Student: The target is an Asp23/Gls24 family envelope stress response protein: MSVDPGEVRLPRAAVPPGERGSTRIADRVVAKIASQAAREALGPLPGDAAPPHAGVVVHHDIARVRVHLELDYPTDIGARCAAVRRHVAERVGALVGMEVPEVAVQVERLHSAHGAAQGRTR

The starting design is a nanobody: QWQLVESGGGLVQAGGSLRLSCTASGFTFSSYDQGWYRQTAGNEREWVAFIFTDGDTFYADSVKGRFTISRDNAKNTVYLQMNSLKPEDTAVYYCAAFDFRTARWSWGQGTPVTVSS

This is the structural model for those sequences.
């Protein structure tokens, strides 16, 4: 399925894949898009969960993305992480016009109903 | 129908300033990330600046400190304030919007900027 947003007919002039001299879109911009995509794929989380954040390394014409996130517990961690990987690869690939063959997802914390209660449980 | 219209380009002396404007119709800028790109003859478009929906801004190294991207949501307009212009800044400048929901770019028609030495 393609999206039909009423695109203006101009030459396609995305930032070229593989031609990443000093003029390419900054890795921090790509990382921010990756974080936004991860947040969209995760949906709502407990109030004390940190929002996802991402690091990006571009080598030659390949972008590698690492997403750090937290999840509620119990949950299907595998399915949630797979959804994040897929969504991030799609959005970042569209943004930069290059391959994003892998998105690594690192779960930093799990928030149980008891352990994720508002504030500390001392 | 989505349209982006740039204005404000022209001829300016080195060291001078210009402000480019890009006005959107058919969608609301506050819902999209936006950027400016530029293109010289025979070259691919190069990224210049980007502004996110939350207001964060980013710049190419070649323009950092001289250019400022900003947005006026009430006017559905994004701006590029270009100061301390150099002949190397001569290009056609394109406004771009990234529709995060559809993963699609929308582009303006471009506005030419010429910086004379």
């Amino acid at each position: 399925m393609s999206v039909d947003p009423g695109e203006v007919r101009l030459p396609r002039a995305a930032v070229p894949p593989g031609e990443r001299g000093s003029t390419r879109i900054a890795d921090r911009v790509v990382a921010k898009i990756a974080s936004q995509a991860a947040r969209e794929a995760l949906g709502p989380l407990p109030g004390d969960a940190a929002p996802p954040h991402a690091g990006v390394v571009v080598h030659h014409d390949i972008a590698r993305v690492r997403v750090h996130l937290e999840l509620d517990y119990p949950t299907d961690i595998g399915a949630r992480c797979a959804a994040v990987r897929r969504h991030v690869a799609e959005r970042v690939g569209a943004l930069v016009g290059m391959e994003v063959p892998e998105v690594a997802v690192q779960v930093e914390r799990l928030h149980s109903a008891h352990g994720a209660a508002q504030g500390r449980t001392r | 129908q989505w349209q982006l219209v740039e204005s404000g380009g022209g001829l300016v002396q080195a060291g001078g300033s210009l402000r480019l404007s890009c006005t959107a119709s058919g969608f609301t800028f506050s819902s999209y990330d936006q950027g400016w790109y530029r293109q010289t003859a025979g070259n691919e478009r190069e990224w210049v600046a980007f502004i996110f929906t939350d207001g964060d801004t980013f710049y190419a190294d070649s323009v950092k400190g001289r250019f400022t991207i900003s947005r006026d949501n009430a006017k559905n307009t994004v701006y590029l304030q270009m100061n301390s212009l150099k002949p190397e800044d001569t290009a056609v400048y394109y406004c771009a919007a990234f529709d995060f929901r559809t993963a699609r770019w929308s582009w303006g028609q471009g506005t030419p900027v010429t910086v004379s030495s």

How does it sit on the target?

Tutor: Every structure and outcome here is computed rather than measured. Numbering runs sequentially along each chain, not by an antibody scheme.

The binder's framework W47 rests on target I25, A26 and V29. In CDR2, F50, F52 and F58 gather around target V29, while D54 and D56 form salt bridges with target K32. In CDR3, F98 and W105 cover target L95, F100 lies against target E40 and R91, and the backbones of F100 and R101 hydrogen-bond to that arginine. This design is our first baseline, the best so far, on which each step's edits are made.

Student: Can the F52Y+D54S variant out-bind the baseline?

Tutor: No, it is predicted to fall far short. In the baseline's CDR2, F52 lies across target V29, K32, I33 and Q36, and D54 pairs with K32. The variant has no reliable pose. The added hydroxyl, the lost charge or both could be responsible.

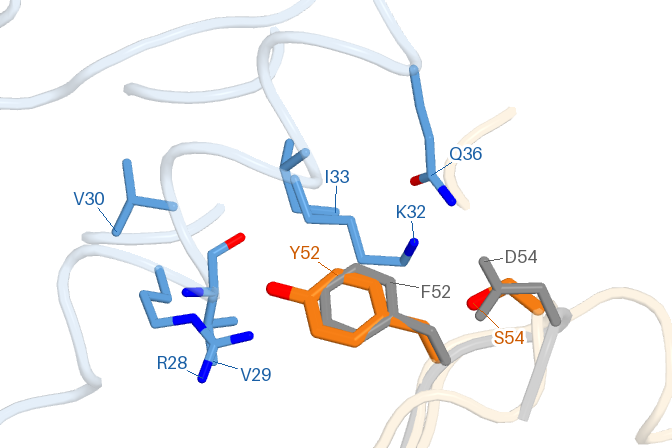
F52Y+D54S is laid onto the baseline pose near target V29, K32, I33 and Q36, with old side chains gray, new ones orange and target residues blue. Here and below, any dashes link polar atoms that lie close in one sampled model; a bond that most other predictions lack is treated as absent in the text.

Student: Would F98A+R104N be a step backward?

Tutor: Yes, predicted binding worsens sharply, and no dependable pose emerges. In CDR3, F98 covers target I33, A94 and L95, while R104 has no steady contact. Stripping a ring from that hydrophobic patch is a plausible cause, though the edits are not separated.

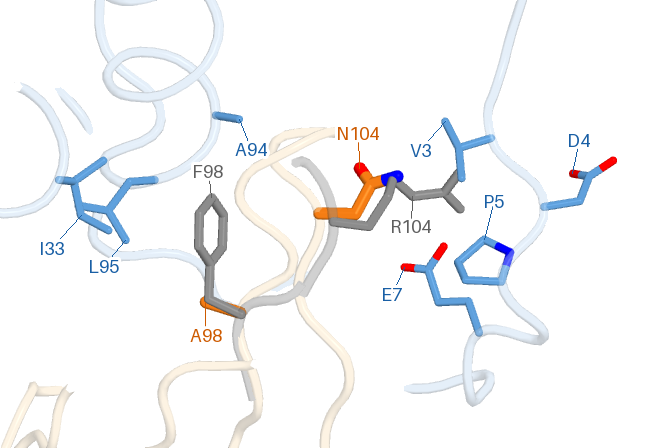
F98A+R104N is overlaid on the baseline pose near target P5, I33, A94 and L95.

Student: Does F100W+R101Q do anything to binding at all?

Tutor: Yes, it greatly weakens modelled binding. Both CDR3 positions hold target R91 through their backbones in the baseline, but the variant cannot be placed with confidence. Tryptophan's bulk may disturb the loop, though R101Q could contribute.

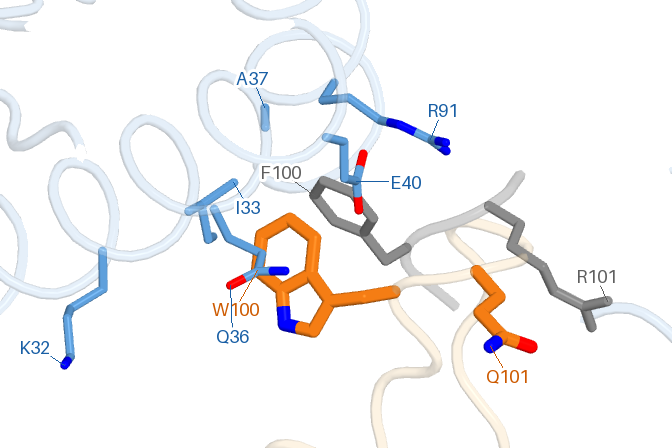
F100W+R101Q is shown with target Q36, E40 and R91.

Student: Does D33Y+F100M make the binder stickier?

Tutor: Yes, it is predicted to be stickier, and it becomes the baseline. In CDR1, D33 only grazes target I33 and Q36, whereas Y33 rests on I33. The pose shifts, and binder M100 keeps the contacts with target E40 and R91 while adding I33, Q36 and A37. A flexible chain may follow that helix better than a ring, but either edit could supply the gain.

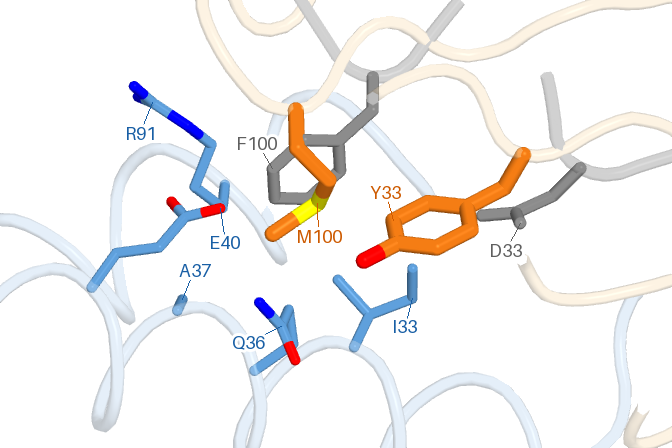
D33Y+F100M is shown with target I33, Q36, A37, E40 and R91.

Student: Can Y33D+Q34M out-bind this new baseline?

Tutor: Yes, the prediction says it can, and both edits carry forward. Binder position 33 returns to a glancing aspartate, and its CDR1 neighbour 34 has no steady target contact as either residue. As the pose shifts, binder W47 gains a backbone-to-backbone hydrogen bond with target T23, and binder F98 regains target I33. M34 may act indirectly, since the edited residues' own contacts don't explain the gain.

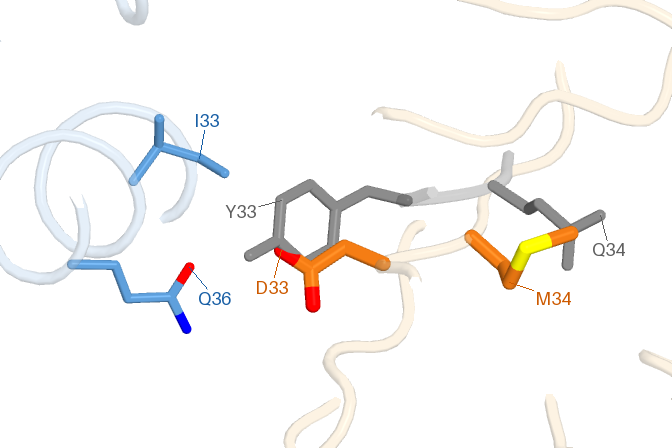
Y33D+Q34M is shown with target I33 and Q36.

Student: Would F58G+R101S set the binder back?

Tutor: No, in the prediction it is more like standing still, so the baseline stays. Binder F58's packing on target R28 and V29 mostly disappears, while S101 keeps the backbone bond to target R91. In the shifted pose, binder F50 loses target I25, but target R28 gains a salt bridge from binder D56 and a backbone hydrogen bond from binder T57. These may offset the missing ring.

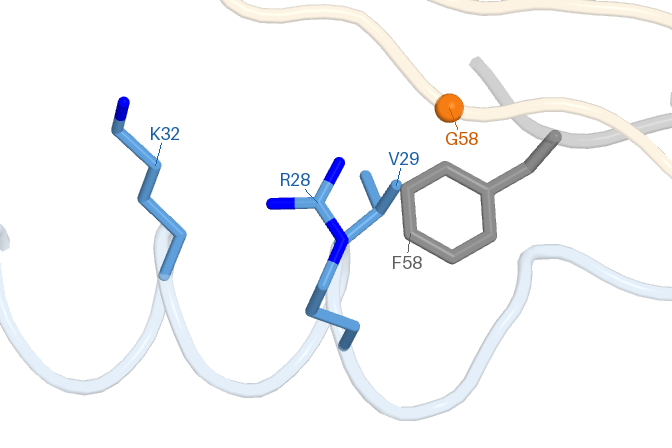
F58G is shown with target R28, V29 and K32.

Student: Does F52Y+A103R affect binding at all?

Tutor: Yes, computed binding is far weaker, with no settled pose. The baseline has F52 on the helix around target K32, and CDR3's small A103 against target R91. An arginine there could crowd and repel R91, though F52Y is also a suspect.

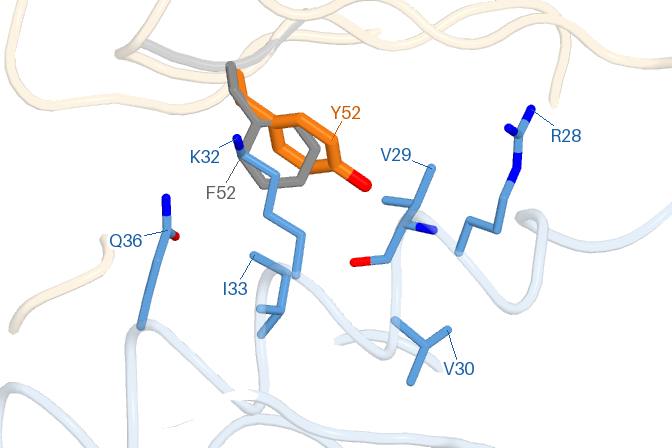
F52Y is overlaid on the baseline pose near target V29, K32, I33 and Q36.

Student: Does R101S alone make the binder stickier?

Tutor: No, it is modelled as about equally sticky and is not kept. Either residue bonds to target R91 through its backbone, which probably explains why the long, charged side chain is dispensable.

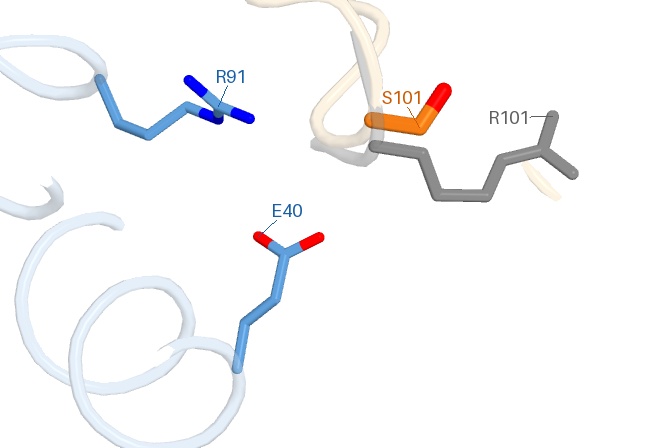
R101S is shown with target E40 and R91.

Student: Can F52W+F58D out-bind the baseline?

Tutor: No, its predicted binding falls far short, and its placement is uncertain. Both original CDR2 rings touch target V29. Enlarging one and swapping the other for a charge may spoil the cover over that nonpolar side chain.

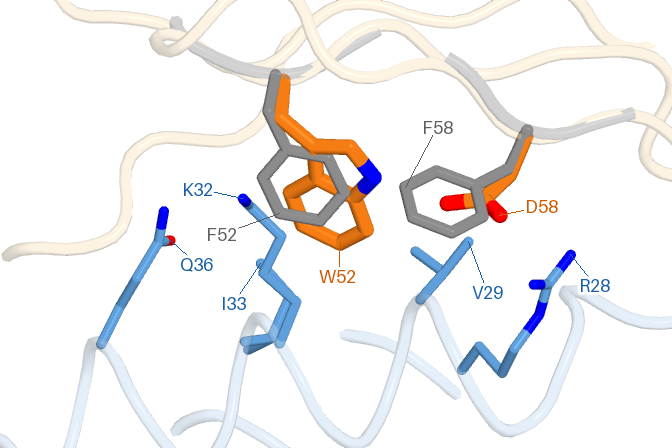
F52W+F58D is overlaid on the baseline pose near target R28, V29, K32 and I33.

Student: Would F58M be a step backward?

Tutor: Yes, a large one for predicted binding. The binder's ring lies on target R28 and V29, and methionine yields no trustworthy pose. Hydrophobicity alone seems insufficient. Yet glycine is tolerated alongside R101S, so perhaps methionine loses the flat face without allowing glycine's compensating contacts.

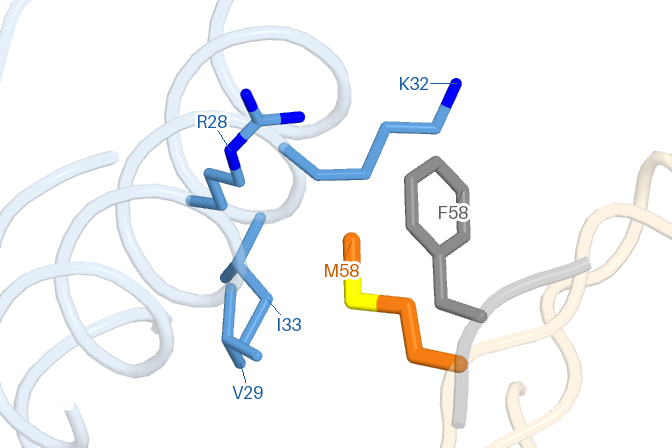
F58M is shown with target R28, V29 and K32.

Student: Does F58Y do anything to binding?

Tutor: Yes, it weakens it in the prediction. Tyrosine still lies against target R28 and V29, but the pose moves and binder F50 loses target I25. Accommodating the hydroxyl may cost packing elsewhere, without the new bonds seen with glycine.

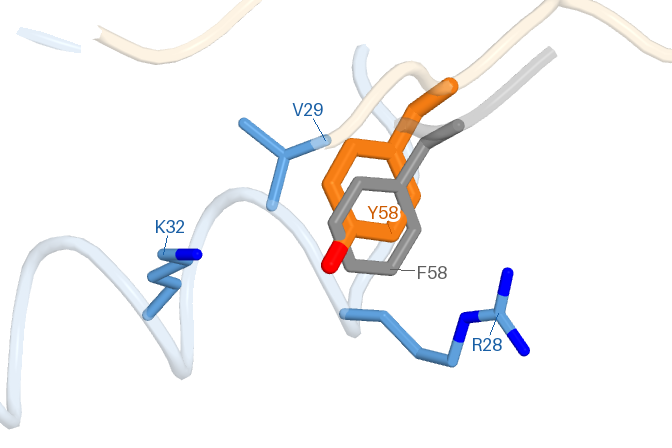
F58Y is shown with target R28, V29 and K32.

Student: Does D54S by itself make the binder stickier?

Tutor: No, it is predicted to be much less sticky, with no clear pose. Serine is polar but uncharged, so it cannot replace D54's salt bridge to target K32. Binder D56 apparently cannot make up for it.

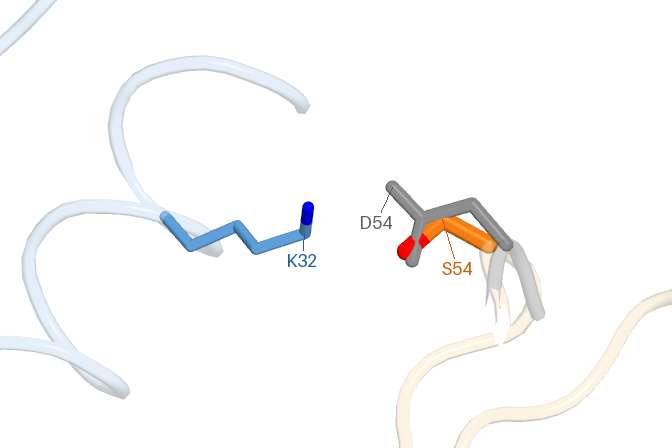
D54S is overlaid on the baseline pose beside target K32.

Student: Can D54Y out-bind the baseline?

Tutor: No, it falls far short in the modelling and finds no convincing pose. Tyrosine also gives up the salt bridge to target K32. With both a small and a large neutral residue faring badly, the negative charge is probably what matters.

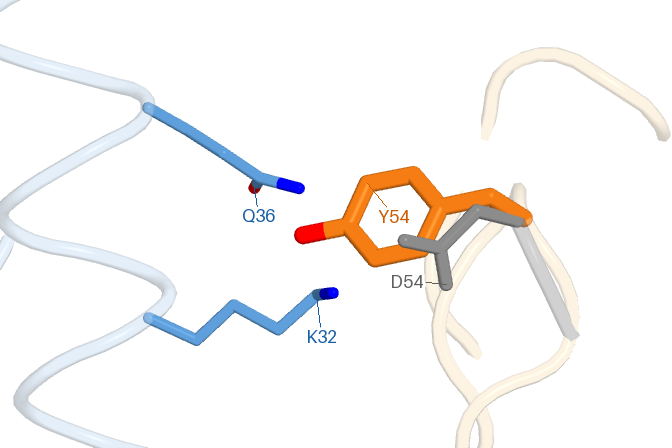
D54Y is overlaid on the baseline pose near target K32 and Q36.

Student: Would A103H+W105H be a move backward?

Tutor: Yes, expected binding worsens greatly, leaving the pose unresolved. In the baseline's CDR3, A103 touches target R91, while W105 rests on target L95 and hydrogen-bonds to the backbone of A94 and L95. Histidine might be too bulky at the first site, too small at the second, or both.

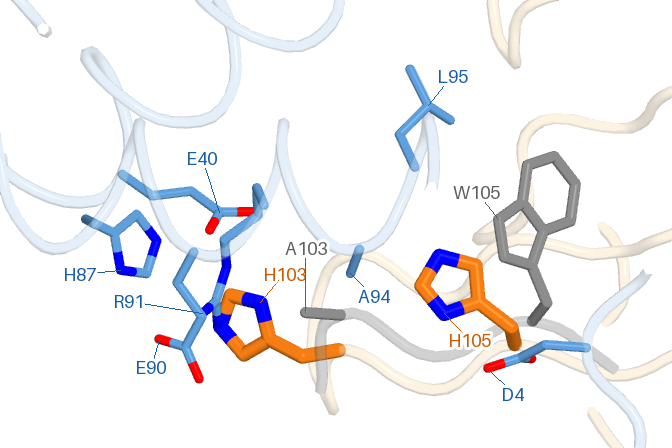
A103H+W105H is overlaid on the baseline pose near target R91, A94 and L95.

Student: Does F50H+F52L change binding at all?

Tutor: Yes, it weakens predicted binding severely, and no firm pose appears. Binder F50 covers target I25 and V29, and F52 continues along the helix to Q36. A more polar ring and a smaller, branched chain probably cover this stretch poorly, though their shares are unknown.

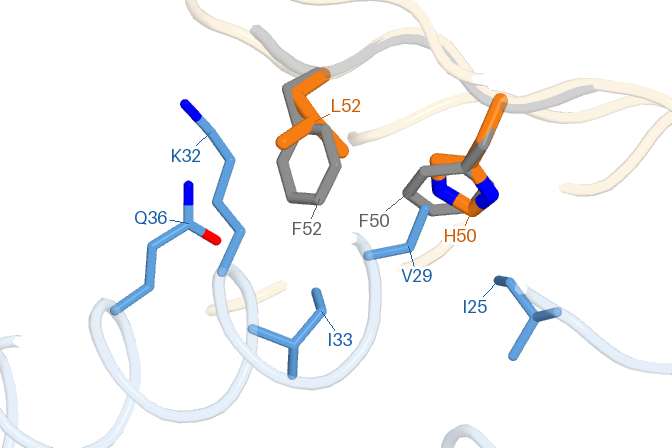
F50H+F52L is overlaid on the baseline pose near target I25, V29, K32 and I33.

Student: Does M100W make the binder stickier?

Tutor: No, it is computed to be less sticky. Tryptophan keeps target Q36, E40 and the backbone bond to R91, but the pose shifts and packing against I33, A37 and R91 is lost. The rigid double ring seems unable to reach where methionine does.

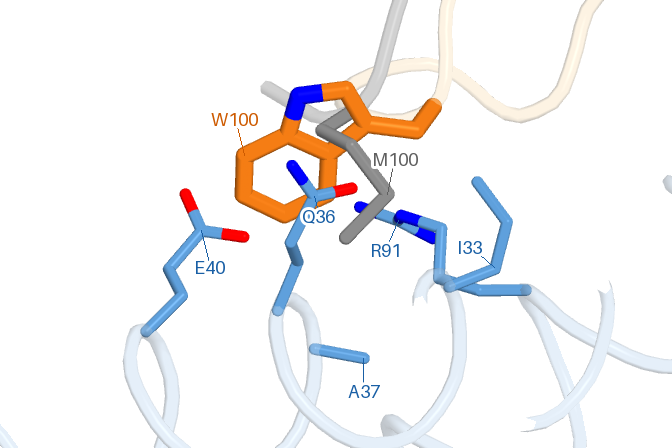
M100W is shown with target I33, Q36, A37, E40 and R91.

Student: Can F52H+F98L out-bind the baseline?

Tutor: No, it is predicted to fall far short, without a credible pose. The two phenylalanines meet target I33 from CDR2 and CDR3. Adding polarity at one and removing the ring at the other may break up this hydrophobic cluster, but neither edit is isolated.

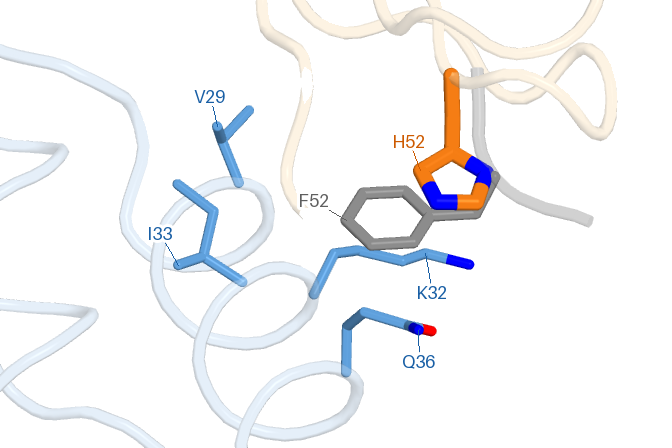
F52H is shown with target V29, K32, I33 and Q36.

Student: Would D33H be a step backward?

Tutor: No, it is a large step forward in predicted binding, and it becomes the baseline. Where aspartate only brushes the target, binder H33 packs against target I33 and hydrogen-bonds to Q36. The pose shifts, and binder F52 lets go of Q36. Histidine offers both a ring face and polar nitrogens, which seems to suit an isoleucine beside a glutamine.

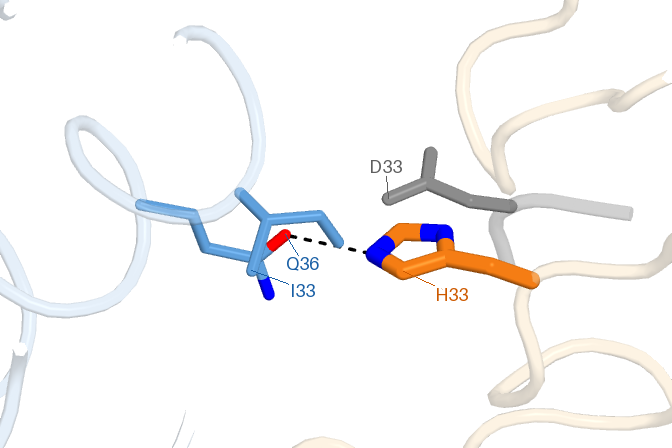
D33H is shown with target I33 and Q36.

Student: Does F98N+M100E do anything to binding?

Tutor: Yes, modelled binding weakens drastically, and the variant has no assured placement. Binder F98 and M100 together cover target I33, A37, A94 and L95. Burying an amide and a carboxylate there is probably costly, even with target R91 nearby.

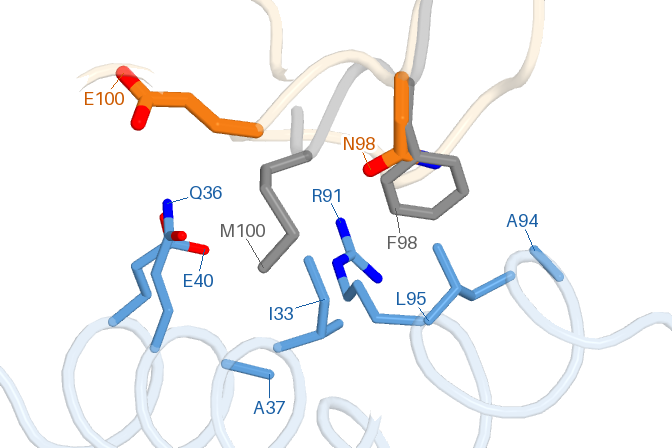
F98N+M100E is overlaid on the baseline pose near target I33, A37, R91, A94 and L95.

Student: Which design is best overall?

Tutor: The one carrying D33H+Q34M+F100M, predicted to bind far better than the start and with a confidently modelled interface: QWQLVESGGGLVQAGGSLRLSCTASGFTFSSYHMGWYRQTAGNEREWVAFIFTDGDTFYADSVKGRFTISRDNAKNTVYLQMNSLKPEDTAVYYCAAFDMRTARWSWGQGTPVTVSS

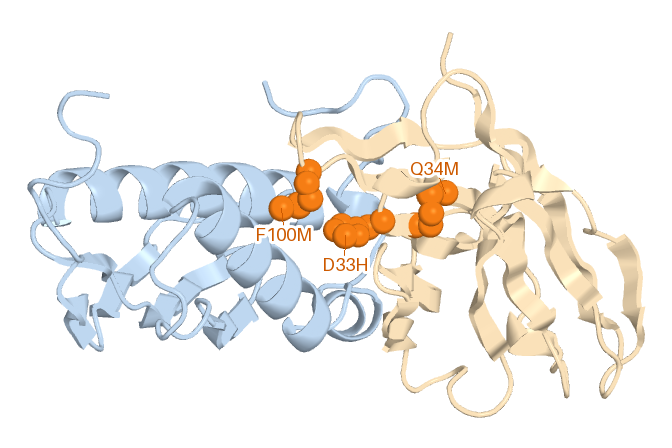
The whole final complex shows the target in pale blue and the binder in pale orange, with side chains that differ from the start as orange spheres.

Student: So what does this target want from a binder?

Tutor: The predictions favor hydrophobic cover over target I25, V29, I33 and L95, supplied by binder W47, F50, F52, F98 and W105. That rests on contacts and paired edits, and W47 is never varied. They also favor acidic residues at binder 54 and 56 for target K32, with direct evidence for D54.

Around target I33 and Q36, they favor a binder histidine at 33 that both packs and hydrogen-bonds, and a flexible methionine at 100. Binder M34 may help indirectly, while 101 bonds through its backbone and accepts serine. At binder 58, phenylalanine beats tyrosine and methionine, although glycine ties when paired with R101S.

They argue against neutralizing binder D54, putting tryptophan at 100, or combining edits that shrink the central aromatic residues or make them more polar.